Client: The target is the probable transcription termination protein NusA from a Micrarchaeota archaeon: MTSVISNEELQLINLLEDSTGAKALDVVNNDDGVIFVVTQGELGKAIGKQGVNIQKLKKQFGKPVEMIEFSPELEVFLKNLFKPVAVEEIDSKEENKIVHIKVDAENKGLAIGRNGSKIKKARLLLKRLFNVDDFKIL

The starting nanobody, numbered sequentially like the target, is: EVQLVESGGGLVQAGGSLGLSCSASGLTVRDYLNGWYRQAPGKQREFVARILWNGVINYADTVKGRFTISRDNAKNTVYLQMNSLKPEDTAVYYCSSLSPRGGWYWGQGTLVTVSS

Predicted complex (target, then binder):
């Protein structure tokens, strides 16, 4: 499995810890925004009281920032990843190589994101953390 | 107290092979994300390989196909087998263990020098 963490991504993980005290185990950064995958129990630190930490990072990066709490259980991680969109059904086959989900139909567009921005980042994280090769929102 | 101790570094000719070990105490490697990083003189520390608690493995593009990370849970040890070594692989290699709950631990590093 060949997903990589770049030197830039490693620097962003370190910046999160320096700025907030929260540890992340992964991050995806592209033109559409940054997603930090924060270790369990540290989401509150990453966001900060009244959102103070995440707002500082948004200003510093000049683009959207999301914080996702990690879980070693795929189903829990998927629900965290797509919040506030409810994940209604999860179908996982071939030791998680194929994962299809059903979300609230009214909010499917939010789960995909503008120009597929959210689903592209989700696919990278799912491959990198859970070895998912085929991910679809039905 | 958590300790990660790397061993196996040394001098090797280009094209050669070297095996690194990381012995852990104070944690159970099976429950952690275990990784190898490296830092060449004058450069930033960079990712090499990691093995997650679920067995998923990720490699840096620069080492894929040449390096193999593995884990022996009974010996509480993480390995990095390095084949087809190049001078640009010269660096201090660090092992790390990251808990899902936010503990991030590092070893002291072991020097690998690859000569032409």

Consultant: Every structure and binding effect here is a model's prediction, with nothing measured.

Client: Does the V56D variant outperform the starting nanobody at binding?

Consultant: No, they are predicted to perform alike. In CDR2, V56 rests against target F130 and N131, whereas aspartate sits near the like-charged target E95. The pose shifts: binder L52 takes over valine's contacts, and binder R50 loses its salt bridge to target D26. The start remains the parent, the design each variant builds on.

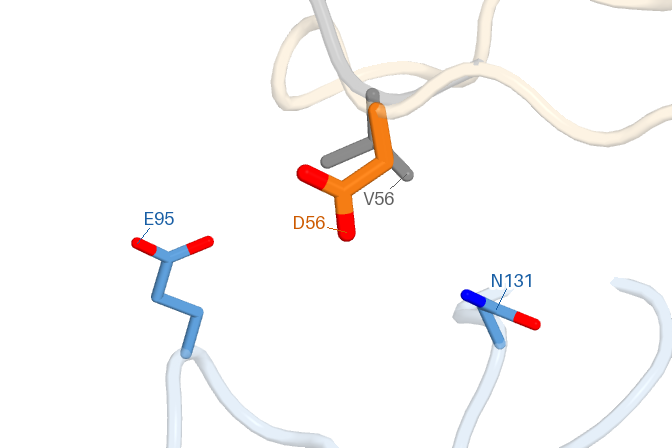
V56D near target E95 and N131, with the old binder laid onto the new pose, the old side chain gray, the new orange and target residues blue. In every panel, a dashed line is a polar contact in that particular model; only those that persist from model to model count as bonds in the text.

Client: Say what R101T with W104F does to the interaction.

Consultant: It greatly loosens the predicted interaction, leaving no reliable pose. In the parent's CDR3, R101 only grazes the target, while W104 lies against target I13 and K23. The smaller ring may cover that patch poorly, but neither substitution is isolated.

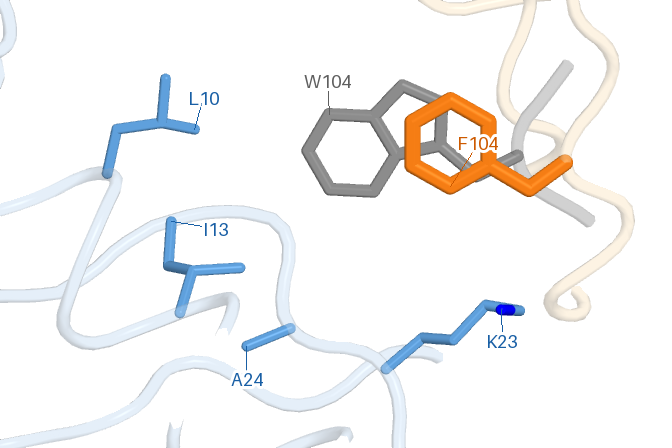
W104F beside target L10, I13, K23 and A24.

Client: Tell me whether the Y59L, R101H variant gains or loses affinity.

Consultant: Neither; predicted affinity is about the same. Leucine at CDR2 position 59 stays marginal, like the tyrosine. H101 gains a hydrogen bond to target Q40, and binder E46 one to target N7, while binder K64 loses one to target T2. Neither substitution is kept.

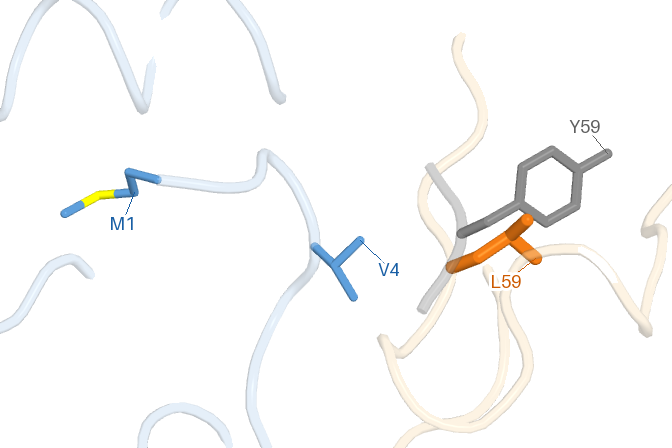
Y59L with target M1 and V4.

Client: What happens to affinity when P100F is introduced?

Consultant: Predicted affinity rises. This CDR3 position keeps its backbone hydrogen bond with target Q40, and the new ring packs against target F70 and P72, probably burying more nonpolar surface. Binder L33 also reaches target L25, and binder W53 reaches target F130. This variant becomes the parent.

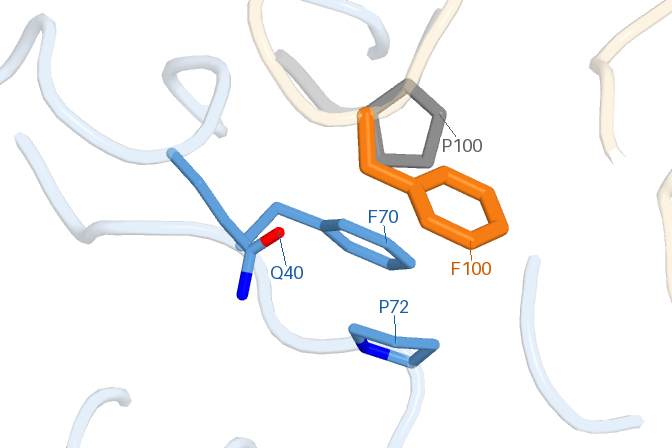
P100F with target Q40, F70 and P72.

Client: Does the L52P, Y59F variant outperform the parent?

Consultant: No, it is predicted to underperform badly, with no dependable pose. In the parent, L52 contacts target L129, and Y59 now pairs its backbone with target S3. Phenylalanine could preserve that pairing, so proline distorting CDR2 is the likelier cause, though unproven.

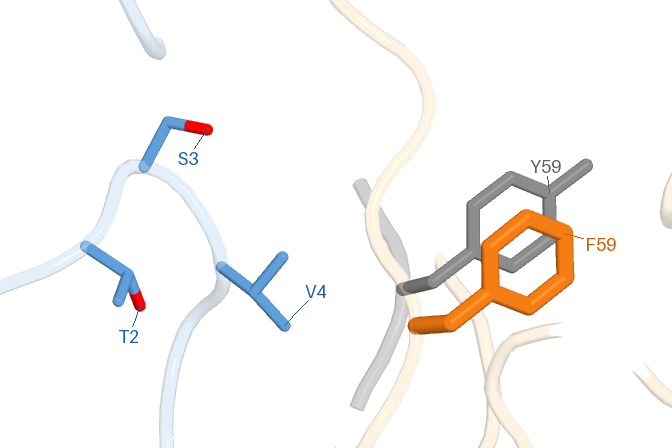
Y59F alongside target T2, S3 and V4.

Client: Say what F100D does to the interaction.

Consultant: It loosens the modelled interaction sharply. Aspartate retains the backbone bond to target Q40 and contact with F70, but loses P72. A small, charged group probably suits this nonpolar patch poorly.

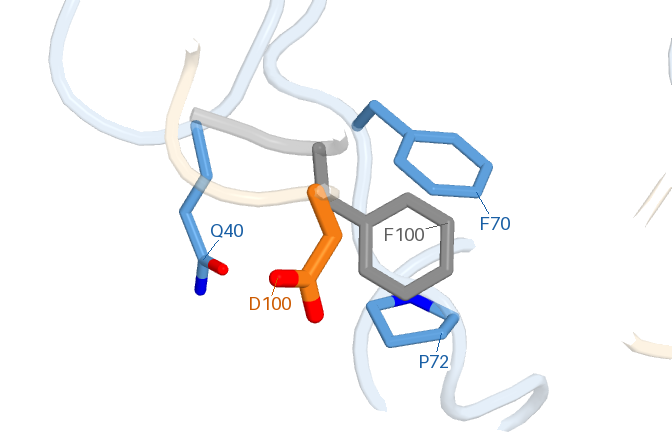
F100D with target Q40, F70 and P72.

Client: Does the F100Y variant gain or lose affinity?

Consultant: Neither; computed affinity is essentially unchanged. Tyrosine preserves phenylalanine's contacts and adds packing against target Q40. The aromatic ring seems to be what counts, with the hydroxyl merely tolerated. F100 stays.

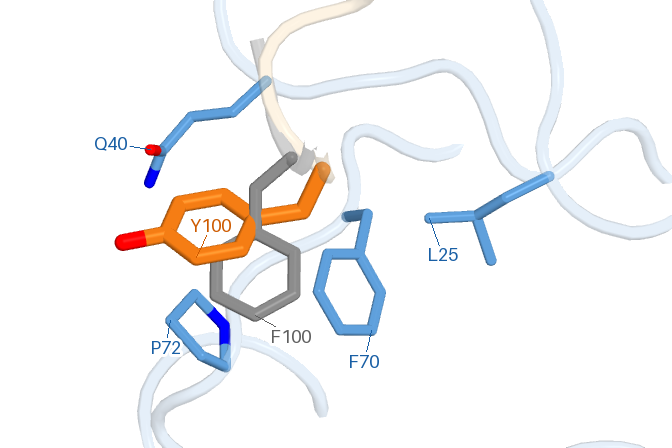
F100Y among target L25, Q40, F70 and P72.

Client: What happens to affinity with L52A and W53F?

Consultant: Predicted affinity falls steeply, and no convincing pose emerges. In the parent's CDR2, L52 covers target L129, while W53 spans target F70, P72 and F130. Shrinking both probably leaves this hydrophobic surface poorly covered, though their shares cannot be separated.

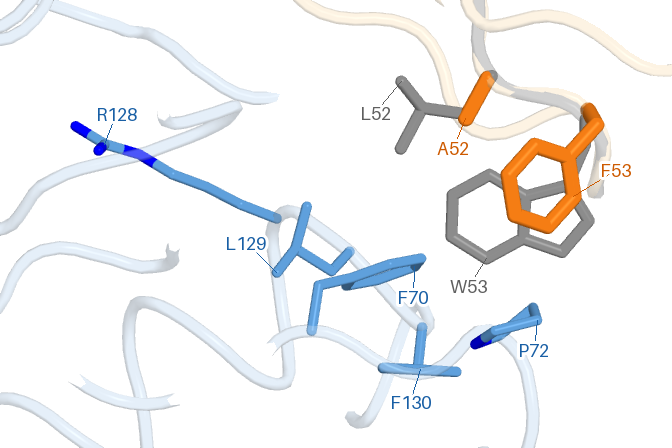
L52A and W53F laid onto the parent's pose, with target F70, P72, R128, L129 and F130.

Client: Does the R50F variant bind better than the parent?

Consultant: No, it is expected to bind far worse, and its placement is uncertain. R50 in CDR2 touches target I5, hydrogen-bonds to the backbone of target L25 and forms a salt bridge with target D26. Phenylalanine offers bulk but neither polar interaction.

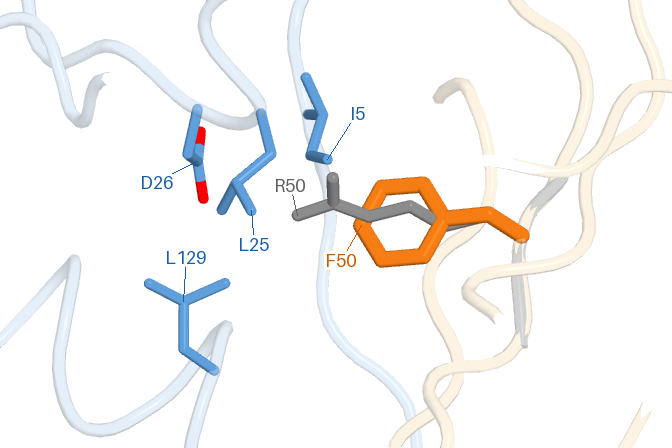
R50F laid onto the parent's pose, with target I5, L25, D26 and L129.

Client: Say what R50S does to the interaction.

Consultant: It severely loosens the predicted interaction, again without a settled pose. Serine is polar, but short and uncharged. Together, the two replacements suggest that this site needs arginine's reach and charge.

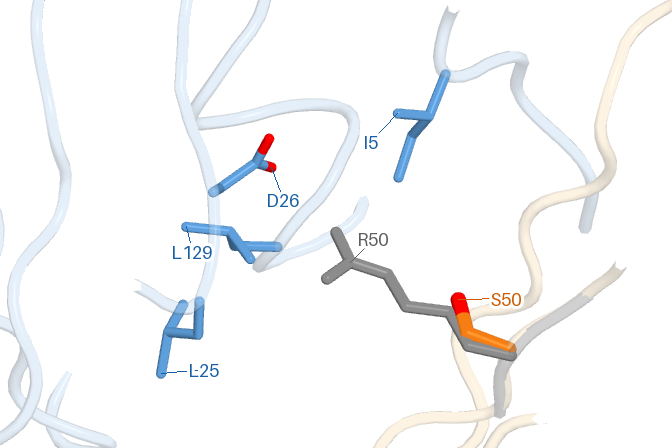
R50S laid onto the parent's pose, with target I5, L25, D26 and L129.

Client: Tell me whether the N54K, Y59Q variant gains or loses affinity.

Consultant: It loses predicted affinity. N54 in CDR2 hydrogen-bonds to the backbone of target L129, whereas lysine only skims target P72. Q59 adds a backbone bond with target I5, but binder L33 and Q44 lose their contacts with target L25 and Q11. The losses may outweigh the gain, without singling out either substitution.

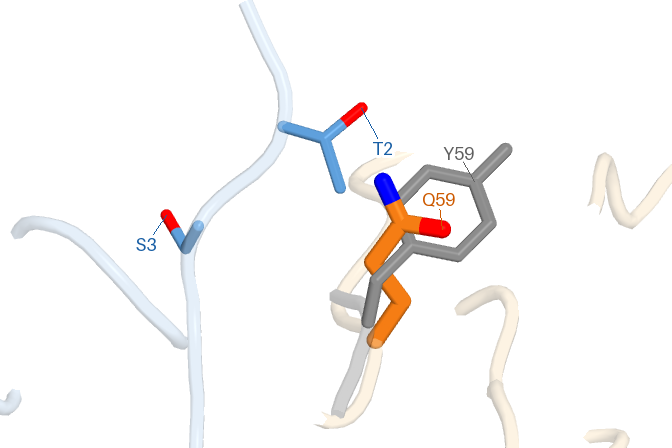
Y59Q beside target T2 and S3.

Client: What happens to affinity when F100E is introduced?

Consultant: Computed affinity falls a long way. Glutamate holds no steady contact, giving up both the packing on target F70 and P72 and the backbone bond to Q40. As with aspartate, negative charge seems unwelcome here.

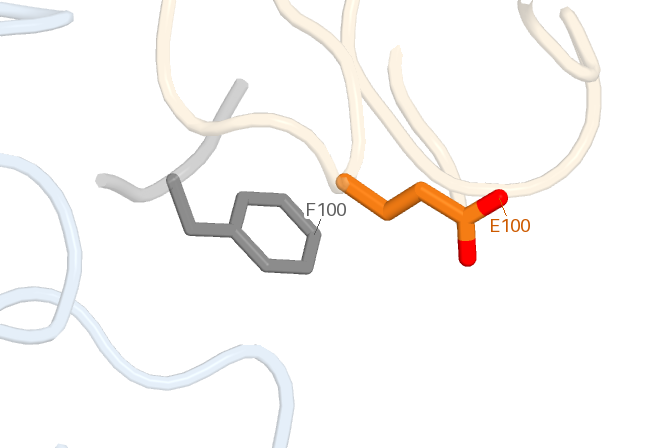
F100E with the old binder laid onto the new pose and no target residue near enough to draw.

Client: Does the N54M, W104Y variant outperform the parent?

Consultant: No, it is predicted to underperform by a wide margin, with no trustworthy pose. Methionine cannot replace asparagine's hydrogen bond to target L129, and tyrosine offers target I13 and K23 less surface than tryptophan. Either or both could be responsible.

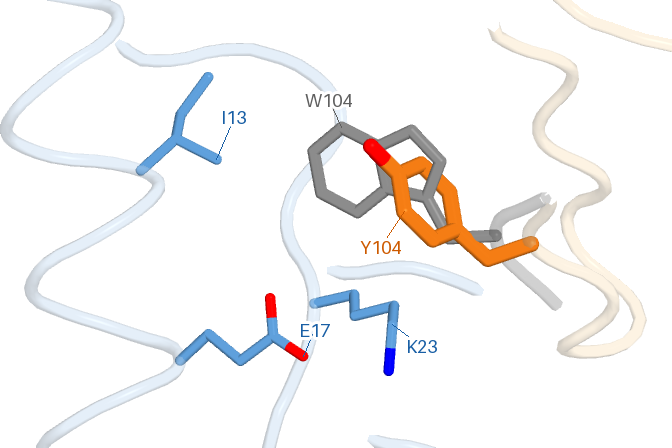
W104Y laid onto the parent's pose, with target I13, E17 and K23.

Client: Say what S99Q does to the interaction.

Consultant: It loosens the modelled interaction greatly. S99 in CDR3 only brushes target T39, and glutamine finds no stable partner, so direct contacts explain little. Binder L33, Q44 and E46 all lose contacts, hinting that the larger side chain disturbs how the nanobody sits.

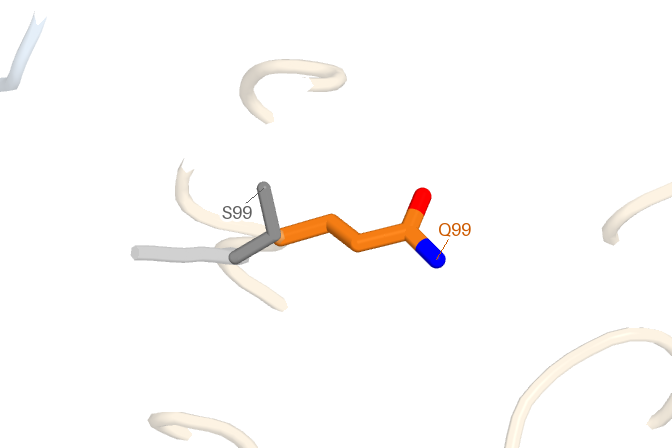
S99Q with the old binder laid onto the new pose and no target residue within drawing range.

Client: Does the I57S, F100I variant gain or lose affinity?

Consultant: It loses a great deal of predicted affinity and cannot be placed reliably. I57 in CDR2 lightly touches the target's first three residues, while F100 covers target F70 and P72. Branched isoleucine may be a poor stand-in for a flat ring, but serine could also unsettle CDR2.

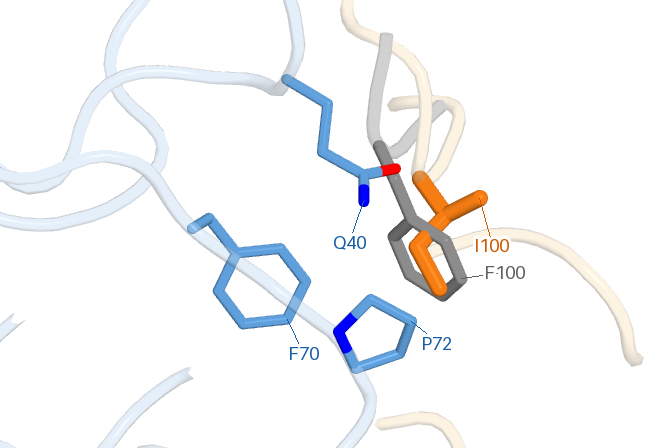
F100I laid onto the parent's pose, with target Q40, F70 and P72.

Client: What happens to affinity with Y59E and R101T?

Consultant: Predicted affinity rises, and this variant becomes the parent. E59 keeps tyrosine's contacts with target T2 and S3 and adds a backbone bond with I5, while binder F47 gains a backbone hydrogen bond to target N7. T101 stays peripheral, like the arginine.

Longer backbone pairing may help, though Q59 makes the same bonds in a weaker variant, and neither substitution can be credited alone. Threonine's acceptance here does point toward W104F as the problem in their earlier pairing.

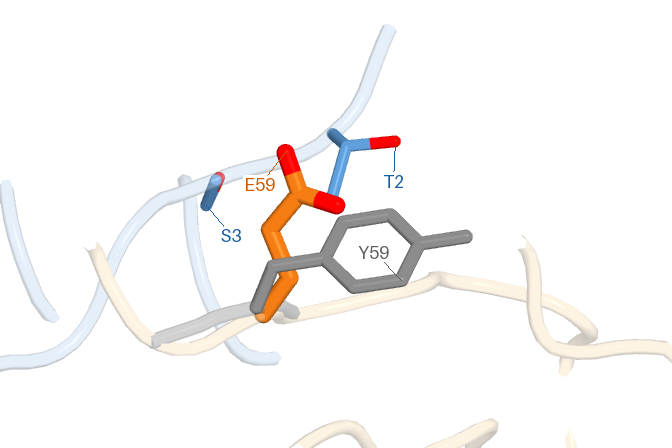
Y59E beside target T2 and S3.

Client: Does the N58Y variant outperform this parent?

Consultant: No, it is predicted to underperform heavily, with no credible pose. N58 in CDR2 nestles against target I5 and hydrogen-bonds to the backbone of target R128. Tyrosine is probably too bulky to reproduce that arrangement.

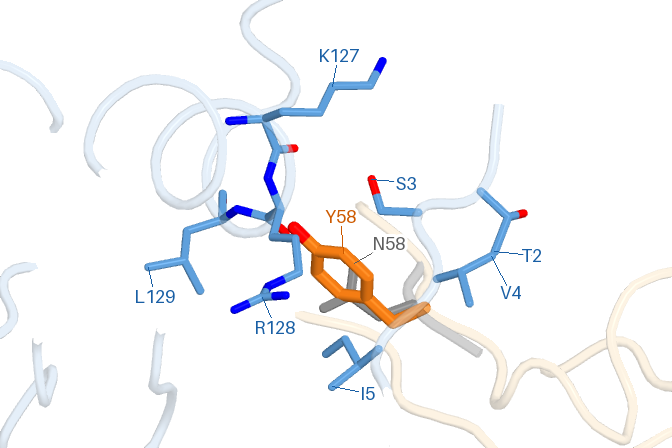
N58Y laid onto the parent's pose, with target T2 through I5 and K127 through L129.

Client: Say what I57T does to the interaction.

Consultant: It loosens the predicted interaction drastically. Threonine keeps the backbone bond that I57 now makes with target S3, and trades packing against target T2 for a hydrogen bond. That small change hardly explains the drop, though both polar replacements here are consistent with a need for hydrophobic bulk.

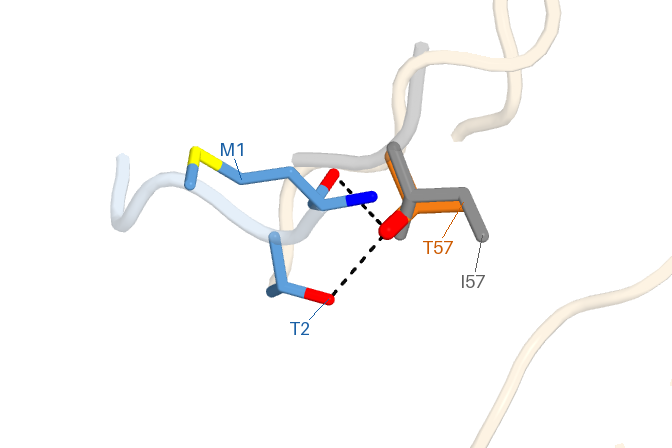
I57T with target M1 and T2.

Client: Which design is best overall?

Consultant: The one carrying P100F, Y59E and R101T: EVQLVESGGGLVQAGGSLGLSCSASGLTVRDYLNGWYRQAPGKQREFVARILWNGVINEADTVKGRFTISRDNAKNTVYLQMNSLKPEDTAVYYCSSLSFTGGWYWGQGTLVTVSS

It is predicted to bind far better than the start, with moderate confidence in its interface.

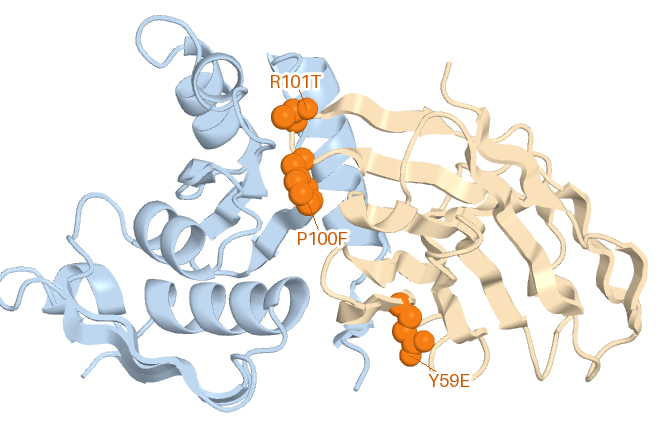
The final complex, with the target pale blue, the binder pale orange and the side chains from Y59E, P100F and R101T as orange spheres.

Client: What does this target want from a binder?

Consultant: The predictions favor an aromatic ring at binder position 100, phenylalanine or tyrosine, over target F70 and P72, and arginine at binder position 50 facing target D26. They favor compact, polar N58 against the target's R128 backbone, with hydrophobic I57 and position 59 pairing along the target's S3 to I5 strand.

On evidence from paired substitutions only, they also favor keeping binder L52, W53 and W104 for packing, and N54 for its hydrogen bond. Binder positions 56, 59 and 101 appear more tolerant. They argue against acidic residues at 100, replacing R50, polar side chains at 57, and extra bulk at 58 or 99.